The target is a bacterial protein annotated as containing an AbiEi antitoxin C-terminal domain, and the sequence used here may be just one domain of it. The site is made mostly of helices and loops, where leucines, valines and prolines lie among small polar residues and a few charged ones. The binder is a nanobody, numbered sequentially along its chain rather than by an antibody convention.

Target sequence: MSTAQNVREHVERNPVRRFISPASIPGSRRAVDCEMSRLAAAGEVVRVRKGLYWKGPKTRAGMPLPRPSEVALEIAGLGSGPSGLSAAQSLGLSTQVPAIEQVAVAGRVPAPIVGVRFVSRSIERRIAGLHPVEVALLEVLRAGPGVVEAPWSDVAGAARRLAESGAIRPELLAQQLARDYHVAARGRFDELGLDQAVRA

Starting nanobody: QVQLQESGGGLVQPGGSLRLSCAASGTTKILYFMGWYRQAPGKERELVASIFSGGFTSYAESVEGRFTISRDNVKNTLYLQMNSLKPEDTAMYYCRDIIRGSWGQGTQVTVSS

Backbone model:
């Protein structure tokens, strides 16, 4: 089977609304890149940046680009998640849609992305393998009441349900906050009472 | 209270694929944080995959690379694409509005040779 055929089959099997990395496709780099360029010209994928493509839904106006935050998380990797108002929105604690999406990354800030503001956090978040929802919660606790539209007590209710469901790991989050040296965030986390919720 | 209805479960051979759907009704509010859970016989219900308002996704280690969560905000529908299925994936699968705590009724997935 030719490299071009392998590339076409890989793209066809890829789910809609998913990224494609040509590096993951077998074949010579020149042949894979050539076929990816052809598919992009044909409207089957969109080139987001060098080495990264997007398979979006086909529309009359073409294939829409992914949201800037989606690109940001794909590039930033493990231990990354929404920050500030974006974190609150992601947890259903605000209905506001920020003009600039905020993304917290574990360690070094990646190359700029239009529509995204990166903030750097401890590499320990990557090492611990924090889920994006865990990052979102830590970032809301760091930012404080100003980023939520609901009463602050709603944060505690949401966090409790996340812990009870297994979506967040309270002991791991406590360890991250201890290393973070952010006194307010640590205090707000302690007020959530998650250790009791998990064990009760 | 939001109403959640799962569908798409069934019997499949090892290595096969299924796509689960979860239709949400009974609310006009955006469901910002949704997840798929599963419960195998004699085990506790566990989070399998979750998706956030920003398109952020998360997966249990046991399904990473095999399962894909997605949502269609126009249809108000959550999906779970399950590939390379194994007998240990056999469970009742539930859709959940994680923030509000609402559950669906479940759909059975059975992976058997």
């Amino acid at each position: 089977m030719s490299t071009a055929q392998n590339v076409r089959e890989h793209v066809e099997r890829n789910p809609v609304r998913r990224f494609i990395s040509p590096a993951s496709i077998p074949g010579s780099r020149r042949a894979v890149d050539c076929e990816m360029s052809r598919l992009a010209a044909a409207g089957e994928v969109v080139r987001v940046r060098k080495g990264l493509y997007w398979k979006g839904p086909k529309t009359r106006a073409g294939m829409p680009l992914p949201r800037p935050s989606e690109v940001a998380l794909e590039i930033a990797g493990l231990g990354s998640g929404p920050s500030g108002l974006s974190a609150a929105q992601s947890l259903g604690l605000s209905t506001q849609v920020p003009a600039i999406e905020q993304v917290a990354v574990a360690g070094r800030v990646p190359a700029p992305i239009v529509g995204v503001r990166f903030v750097s956090r401890s590499i320990e978040r990557r090492i611990a393998g924090l889920h994006p929802v865990e990052v979102a919660l830590l970032e809301v606790l760091r930012a404080g009441p100003g980023v939520v539209e609901a009463p602050w007590s709603d944060v505690a209710g949401a966090a409790r349900r996340l812990a009870e469901s297994g979506a967040i790991r309270p002991e791991l989050l406590a360890q991250q906050l201890a290393r973070d040296y952010h006194v307010a965030a640590r205090g707000r986390f302690d007020e959530l009472g998650l250790d009791q919720a998990v064990r009760a | 209270q939001v109403q959640l209805q799962e569908s798409g479960g069934g019997l499949v051979q090892p290595g096969g694929s299924l796509r689960l759907s979860c239709a949400a009704s009974g609310t006009t509010k955006i469901l910002y944080f949704m997840g798929w859970y599963r419960q195998a016989p004699g085990k506790e219900r566990e989070l399998v995959a979750s998706i956030f308002s920003g398109g952020f996704t998360s997966y249990a280690e046991s399904v990473e690379g095999r399962f894909t969560i997605s949502r269609d905000n126009v249809k108000n529908t959550l999906y779970l694409q399950m590939n390379s299925l194994k007998p240990e994936d056999t469970a009742m699968y539930y859709c959940r509005d994680i923030i509000r705590g609402s559950w669906g009724q479940g759909t059975q997935v059975t992976v058997s040779s």

All the structures and binding effects described here are computed, and none has been measured in the laboratory.

In the starting model, the nanobody's CDR1 places Tyr32 against target Gly92, and Phe33 against Val133 and Leu162. In CDR2, Phe52 rests on target Pro132 and Val133, Phe56 lies against Ser69, Leu73 and Pro82, and the Gly54 backbone hydrogen bonds to Ser69. In CDR3, Ile98 meets target Leu162, while Ile99 meets Leu91 and makes a backbone hydrogen bond to Arg161. Framework residues Tyr37 and Leu47 contact target Ser165 and Ala167, respectively. This design is the first running best, and every edit is made on the nanobody.

The first round combines Phe52Tyr and Ser58Asp, and the variant is predicted to bind worse. Beforehand, Phe52 sits on target Pro132 and Val133, and Ser58 just grazes His131 and Pro132. Afterwards the complex cannot be modelled reliably. A hydroxyl or a charge could be costly beside this largely nonpolar patch, but the two edits cannot be separated.

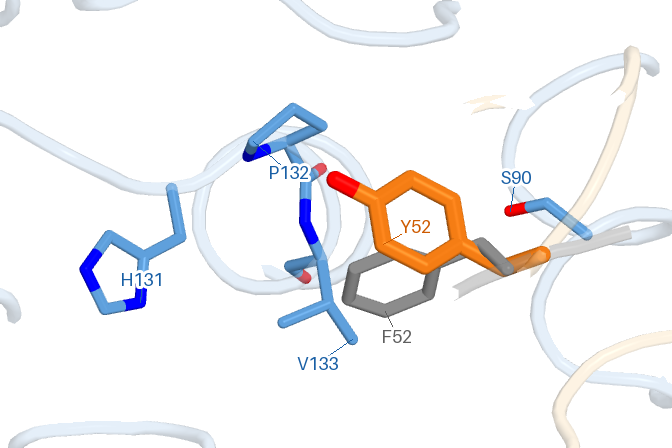
Phe52Tyr near target Ser90, His131, Pro132 and Val133, with the old side chain in gray, the new one in orange and target residues in blue. Only one of the repeated predictions is pictured each time, with dashes for its possible hydrogen bonds; the text follows the consensus of the predictions, so the two can differ.

Next, Phe56Leu and Ile98Leu together are expected to reduce affinity. The variant has no dependable placement, so we cannot see what becomes of the Phe56 contacts with target Ser69, Leu73 and Pro82, or of the Ile98 contact with Leu162. Leucine may cover too little of the surface under the ring, though that is only an inference.

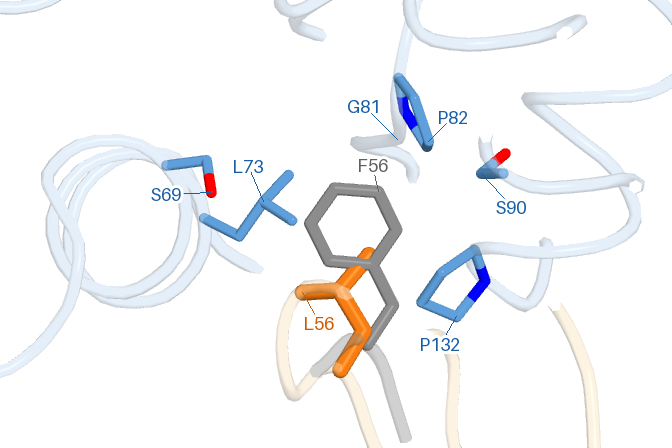
Phe56Leu beside target Ser69, Leu73, Pro82 and Pro132.

With Ile99Leu alone, predicted binding is about the same. The leucine keeps the contact with target Leu91 and the backbone hydrogen bond to Arg161, and it also reaches Leu162. That added touch brings no clear benefit here, and the starting design remains the running best.

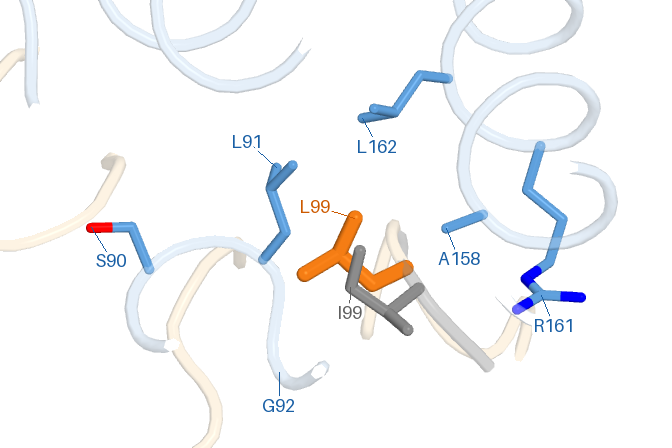
Ile99Leu among target Leu91, Ala158, Arg161 and Leu162.

The fourth round pairs Phe33Val with Phe56Trp, and this design is predicted to bind better. Trp56 keeps target Ser69, Leu73 and Pro82 and extends to Gly81, Val103 and Pro132, as suits a broad indole on a nonpolar surface. Val33 gives up the phenylalanine's hold on Val133 and Leu162, and only brushes Ser90, Leu91 and Leu162. Nearby, nanobody Tyr32 picks up target Leu91 as Ile99 loses it, and nanobody Ser53 gains contact with Ser90 and a hydrogen bond to Gln89. This round cannot divide the credit, and both edits enter the running best.

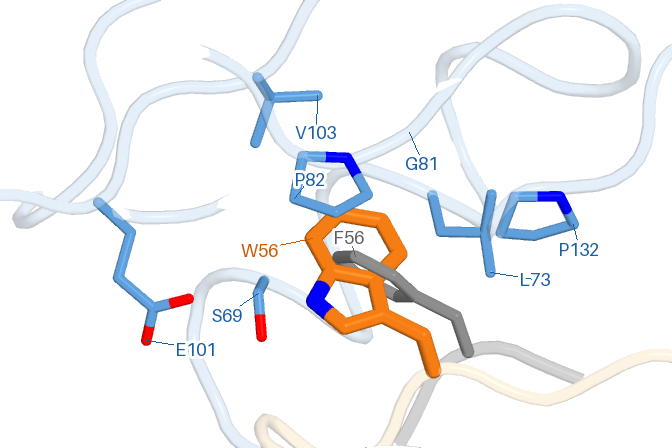
Phe56Trp with target Ser69, Leu73, Gly81, Pro82, Val103 and Pro132.

Ser58Phe, made on this new background, is expected to reduce affinity. The serine lies against target His131, and the phenylalanine meets both His131 and Pro132. The contacts do not explain the loss, but they show that touching more of the target is no guarantee of improvement.

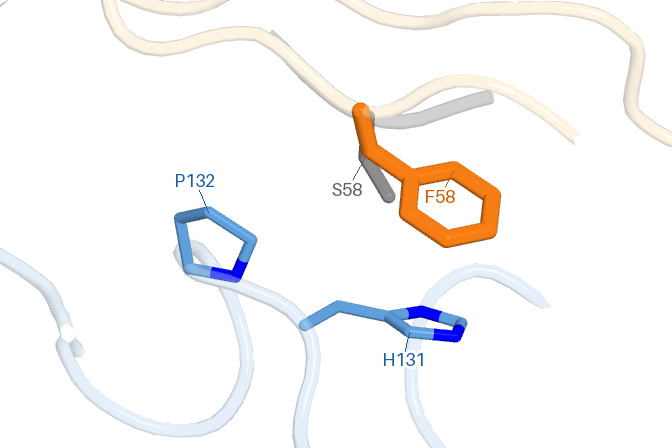
Ser58Phe next to target His131 and Pro132.

When Tyr32Ser and Ile98Tyr are made together, the nanobody is predicted to bind far worse. In the running best, Tyr32 covers target Leu91 and Gly92, and Ile98 sits against Leu162 and Ser165. The variant yields no trustworthy arrangement. Removing the ring at 32, crowding position 98, or both could be responsible.

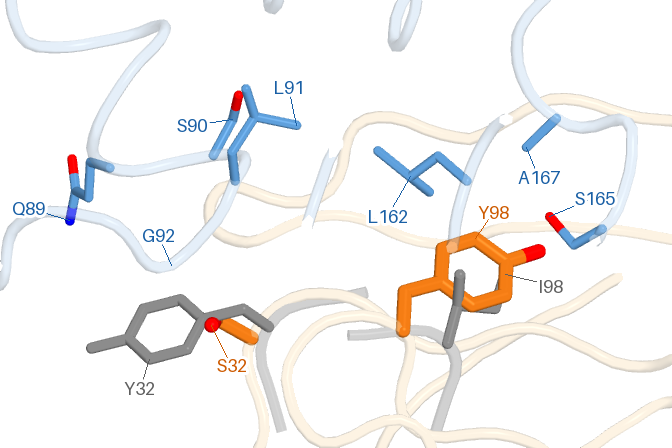
Tyr32Ser and Ile98Tyr, with target Leu91, Gly92, Leu162 and Ser165.

In the seventh round, Arg100Tyr in CDR3 is expected to reduce affinity. Both side chains only skim target Arg161, so the direct contact says little. Elsewhere, nanobody Phe52 loses target Ala136 and Ser53 loses its hydrogen bond to Gln89, which suggests an indirect effect on how the nanobody sits.

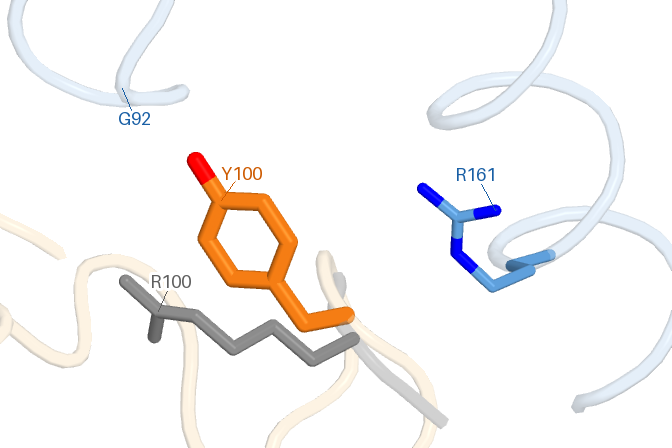
Arg100Tyr near target Gly92 and Arg161.

Ile99Leu returns, now alongside Val33 and Trp56, and it is expected to enhance affinity. Here the isoleucine offers only its backbone hydrogen bond to target Arg161. The leucine lacks that bond in this model but settles against Ala158 and Leu162, perhaps because branching farther from the backbone gives it better reach. The gain comes even though nanobody Arg96 moves close to the like charge of target Arg161. Leu99 joins the running best, and its different showing in the third round is a reminder that an edit depends on its background.

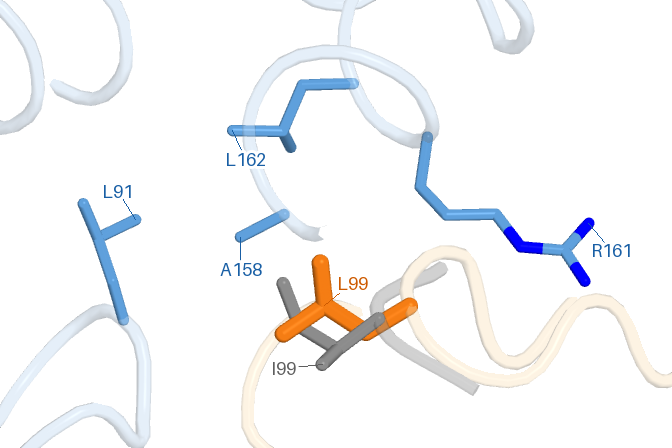
Ile99Leu with target Leu91, Ala158, Arg161 and Leu162.

The combination of Trp56Ser and Leu99Trp is predicted to bind far worse. Serine is too small to replace an indole that stretches from target Leu73 to Pro132 and hydrogen bonds to Glu101. Tryptophan, in turn, may be too large for leucine's place by Ala158 and Leu162. With no reliable model of the variant, either explanation is possible.

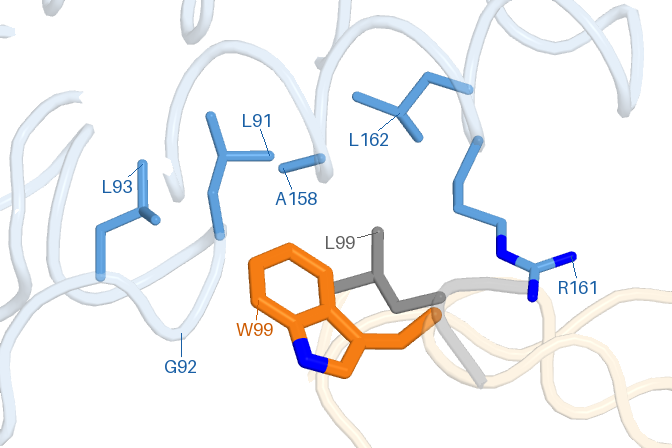
Leu99Trp, with the variant laid onto the earlier design's pose, near target Leu91, Ala158, Arg161 and Leu162.

The tenth round makes the single reversion Trp56Phe, which is expected to reduce affinity greatly. Phenylalanine holds target Ser69, Leu73, Pro82 and Pro132, but loses Gly81, Val103 and the hydrogen bond to Glu101. New contacts from nanobody Thr68 to target Arg18 and from Arg96 to Ser165 do not compensate, nor does a backbone hydrogen bond from Leu99 to Arg161. This isolates the value of Trp56, and suggests that it takes the full indole to fill this part of the site.

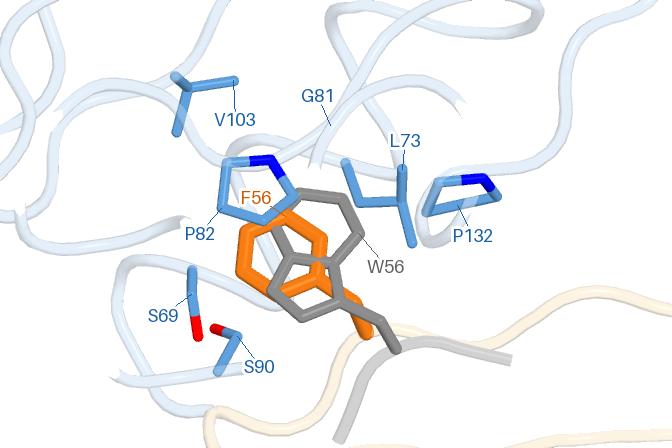
Trp56Phe beside target Ser69, Leu73, Gly81, Pro82, Val103 and Pro132.

A variant carrying Phe52Asn and Leu99Ile is predicted to bind far worse. By this stage Phe52 contacts target Pro82, Ser90, Leu91, Pro132, Val133 and Ala136, and asparagine retains only Ser90. Ile99 keeps Leu162 but loses Ala158, and nanobody Ser53 comes away from Ser90. Both edits remove nonpolar contact, so both may contribute.

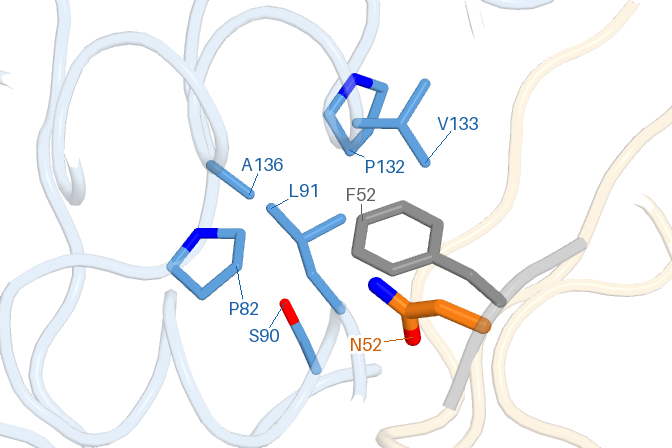
Phe52Asn among target Pro82, Ser90, Leu91, Pro132, Val133 and Ala136.

Trp56Arg, on its own, is expected to reduce affinity sharply. One might imagine arginine pairing with target Glu101, the indole's hydrogen bond partner, but no credible complex emerges. A flexible, charged side chain is probably a poor substitute for a flat ring over Leu73, Pro82, Val103 and Pro132.

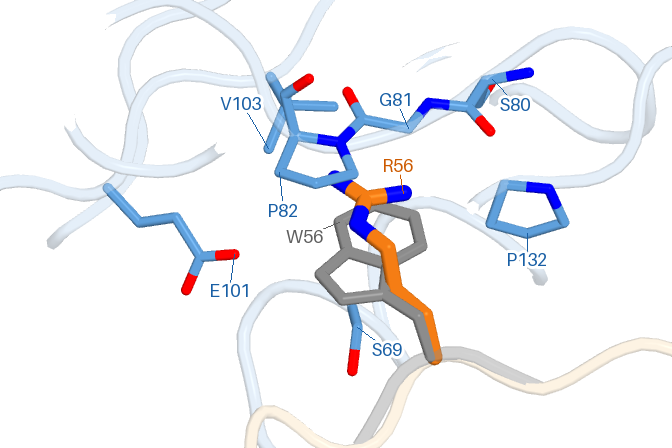
Trp56Arg, with the variant laid onto the earlier design's pose, near target Ser69, Pro82, Glu101, Val103 and Pro132.

With Phe52Leu, the nanobody is predicted to bind better. Leucine keeps target Pro82, Pro132 and Val133 while releasing Ser90, Leu91 and Ala136. Nanobody Ser53 also leaves Ser90, but Tyr32 gains Gln89 and Ser90, Leu99 gains Leu91, and Arg96 is no longer close to target Arg161. A smaller side chain that is still hydrophobic seems to let the other loops settle more favorably. Leu52 is carried into the running best.

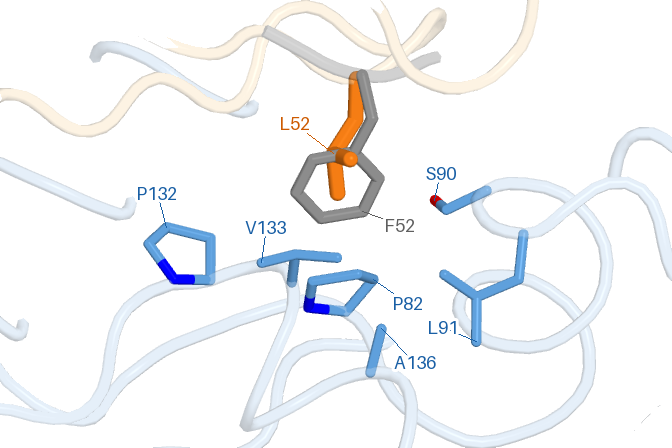
Phe52Leu with target Pro82, Ser90, Leu91, Pro132, Val133 and Ala136.

The fourteenth round brings Leu99Tyr, which is expected to reduce affinity. Tyrosine keeps target Leu91 and the backbone hydrogen bond to Arg161, which Leu99 also makes in the current model. It adds contact with Gly92 and a hydrogen bond to that residue's backbone, but abandons Ala158 and Leu162. The new polar bond apparently cannot repay the lost hydrophobic fit against the helix.

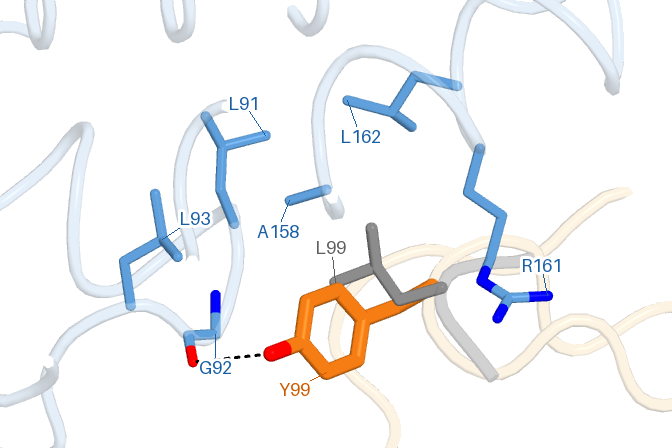
Leu99Tyr near target Leu91, Gly92, Ala158, Arg161 and Leu162.

Ile98Leu, this time alone, leaves predicted affinity essentially unchanged. The isoleucine now makes only glancing contact with target Arg161, Leu162 and Ser165, whereas the leucine rests on Ser165. Nanobody Val33 gains target Leu162 while Leu99 loses Leu91, which looks like an even trade. The running best keeps Ile98.

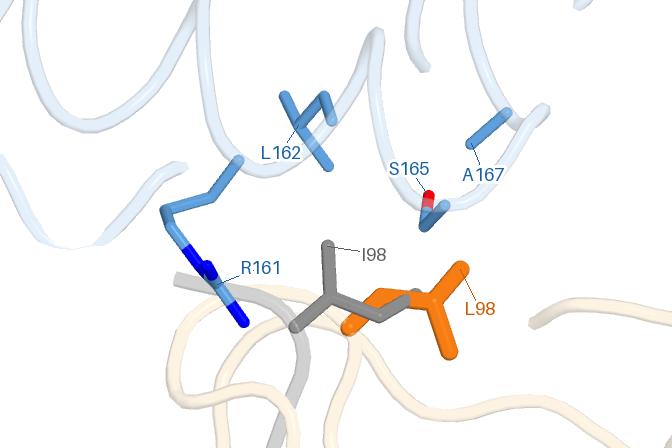
Ile98Leu beside target Arg161, Leu162, Ser165 and Ala167.

For Arg96Thr, too, the expected affinity is about the same. The arginine hardly reaches target Ser165, and the threonine makes no consistent contact. Nanobody Tyr37 gains a hydrogen bond to Ser165 and Glu64 a salt bridge to target Arg18, without a net benefit. Position 96 appears peripheral, and the edit is not kept.

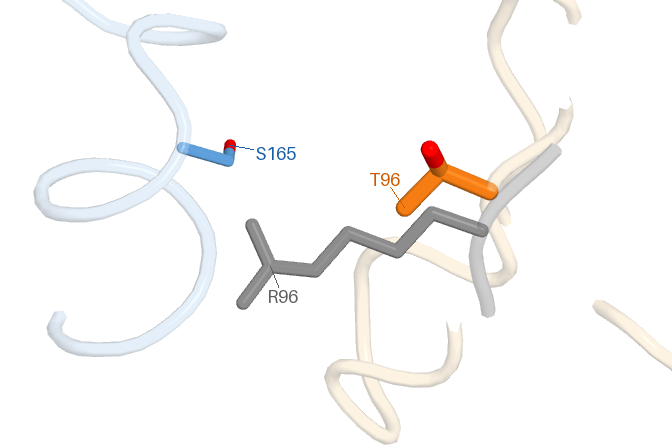
Arg96Thr near target Ser165.

In the seventeenth round, Leu52Asn is predicted to bind worse. Asparagine touches only target Ser90, leaving Pro82, Pro132 and Val133. Nanobody Tyr32 also loses Ser90, and Leu99 loses Leu91. Since asparagine and leucine are similar in size, the likely lesson is that this position needs a nonpolar side chain, and compactness alone is not enough.

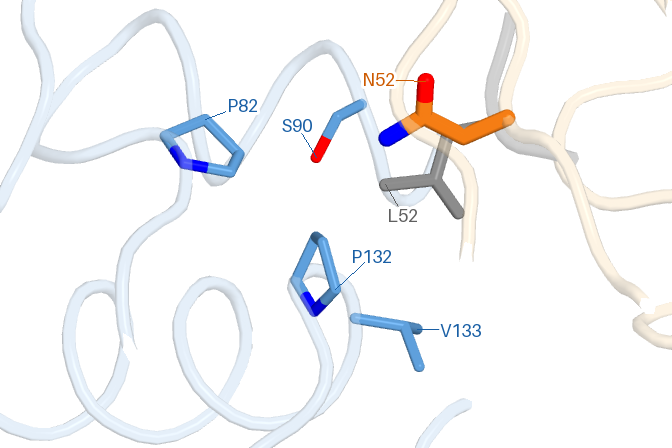
Leu52Asn among target Pro82, Ser90, Pro132 and Val133.

The best design overall is therefore the one from the thirteenth round, carrying Phe33Val, Phe52Leu, Phe56Trp and Ile99Leu. It is predicted to bind far better than the starting nanobody, and its interface is modelled with confidence.

Final nanobody: QVQLQESGGGLVQPGGSLRLSCAASGTTKILYVMGWYRQAPGKERELVASILSGGWTSYAESVEGRFTISRDNVKNTLYLQMNSLKPEDTAMYYCRDILRGSWGQGTQVTVSS

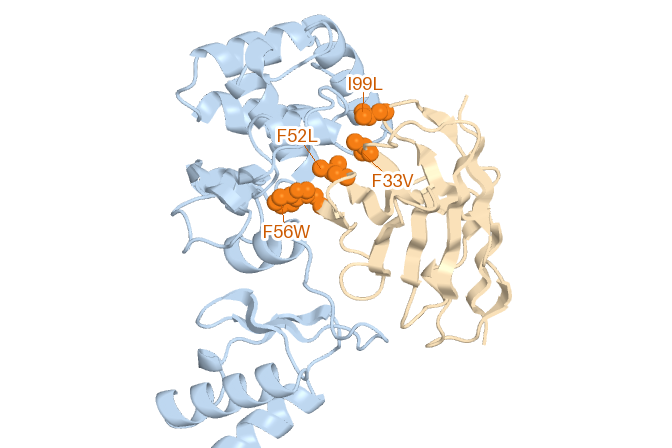
The whole final complex, with the target in pale blue, the nanobody in pale orange and the side chains that differ from the start as orange spheres.

For this target, the predictions favor hydrophobic side chains sized to their places, above all at nanobody positions 56, 52 and 99. Position 56 wants tryptophan, which in the final model spreads across target Ser69, Ala72, Leu73, Ser80, Gly81, Pro82, Val103 and Pro132. Its hydrogen bond to Glu101 is absent there, so broad coverage is probably the main attraction. Position 52 does best with leucine against target Pro82, Pro132 and Val133. Position 99 also prefers leucine, lying against Leu91, Ala158 and Leu162 with its backbone bonded to Arg161.

Around these, nanobody Tyr32 covers the target from Gln89 to Gly92, and Ser58 meets His131. Tyr37, Gly54 and Leu47 hold target Ser165, Ser69 and Ala167, respectively. These last three positions are never varied, and neither Tyr32 nor Val33 is tested alone, so their requirements are less certain. Threonine at 96 and leucine at 98 are tolerated. The predictions argue against a smaller or charged residue at 56, a polar one at 52, and aromatic replacements at 58, 99 or 100, and they give little reason to trade a good nonpolar fit for an extra hydrogen bond.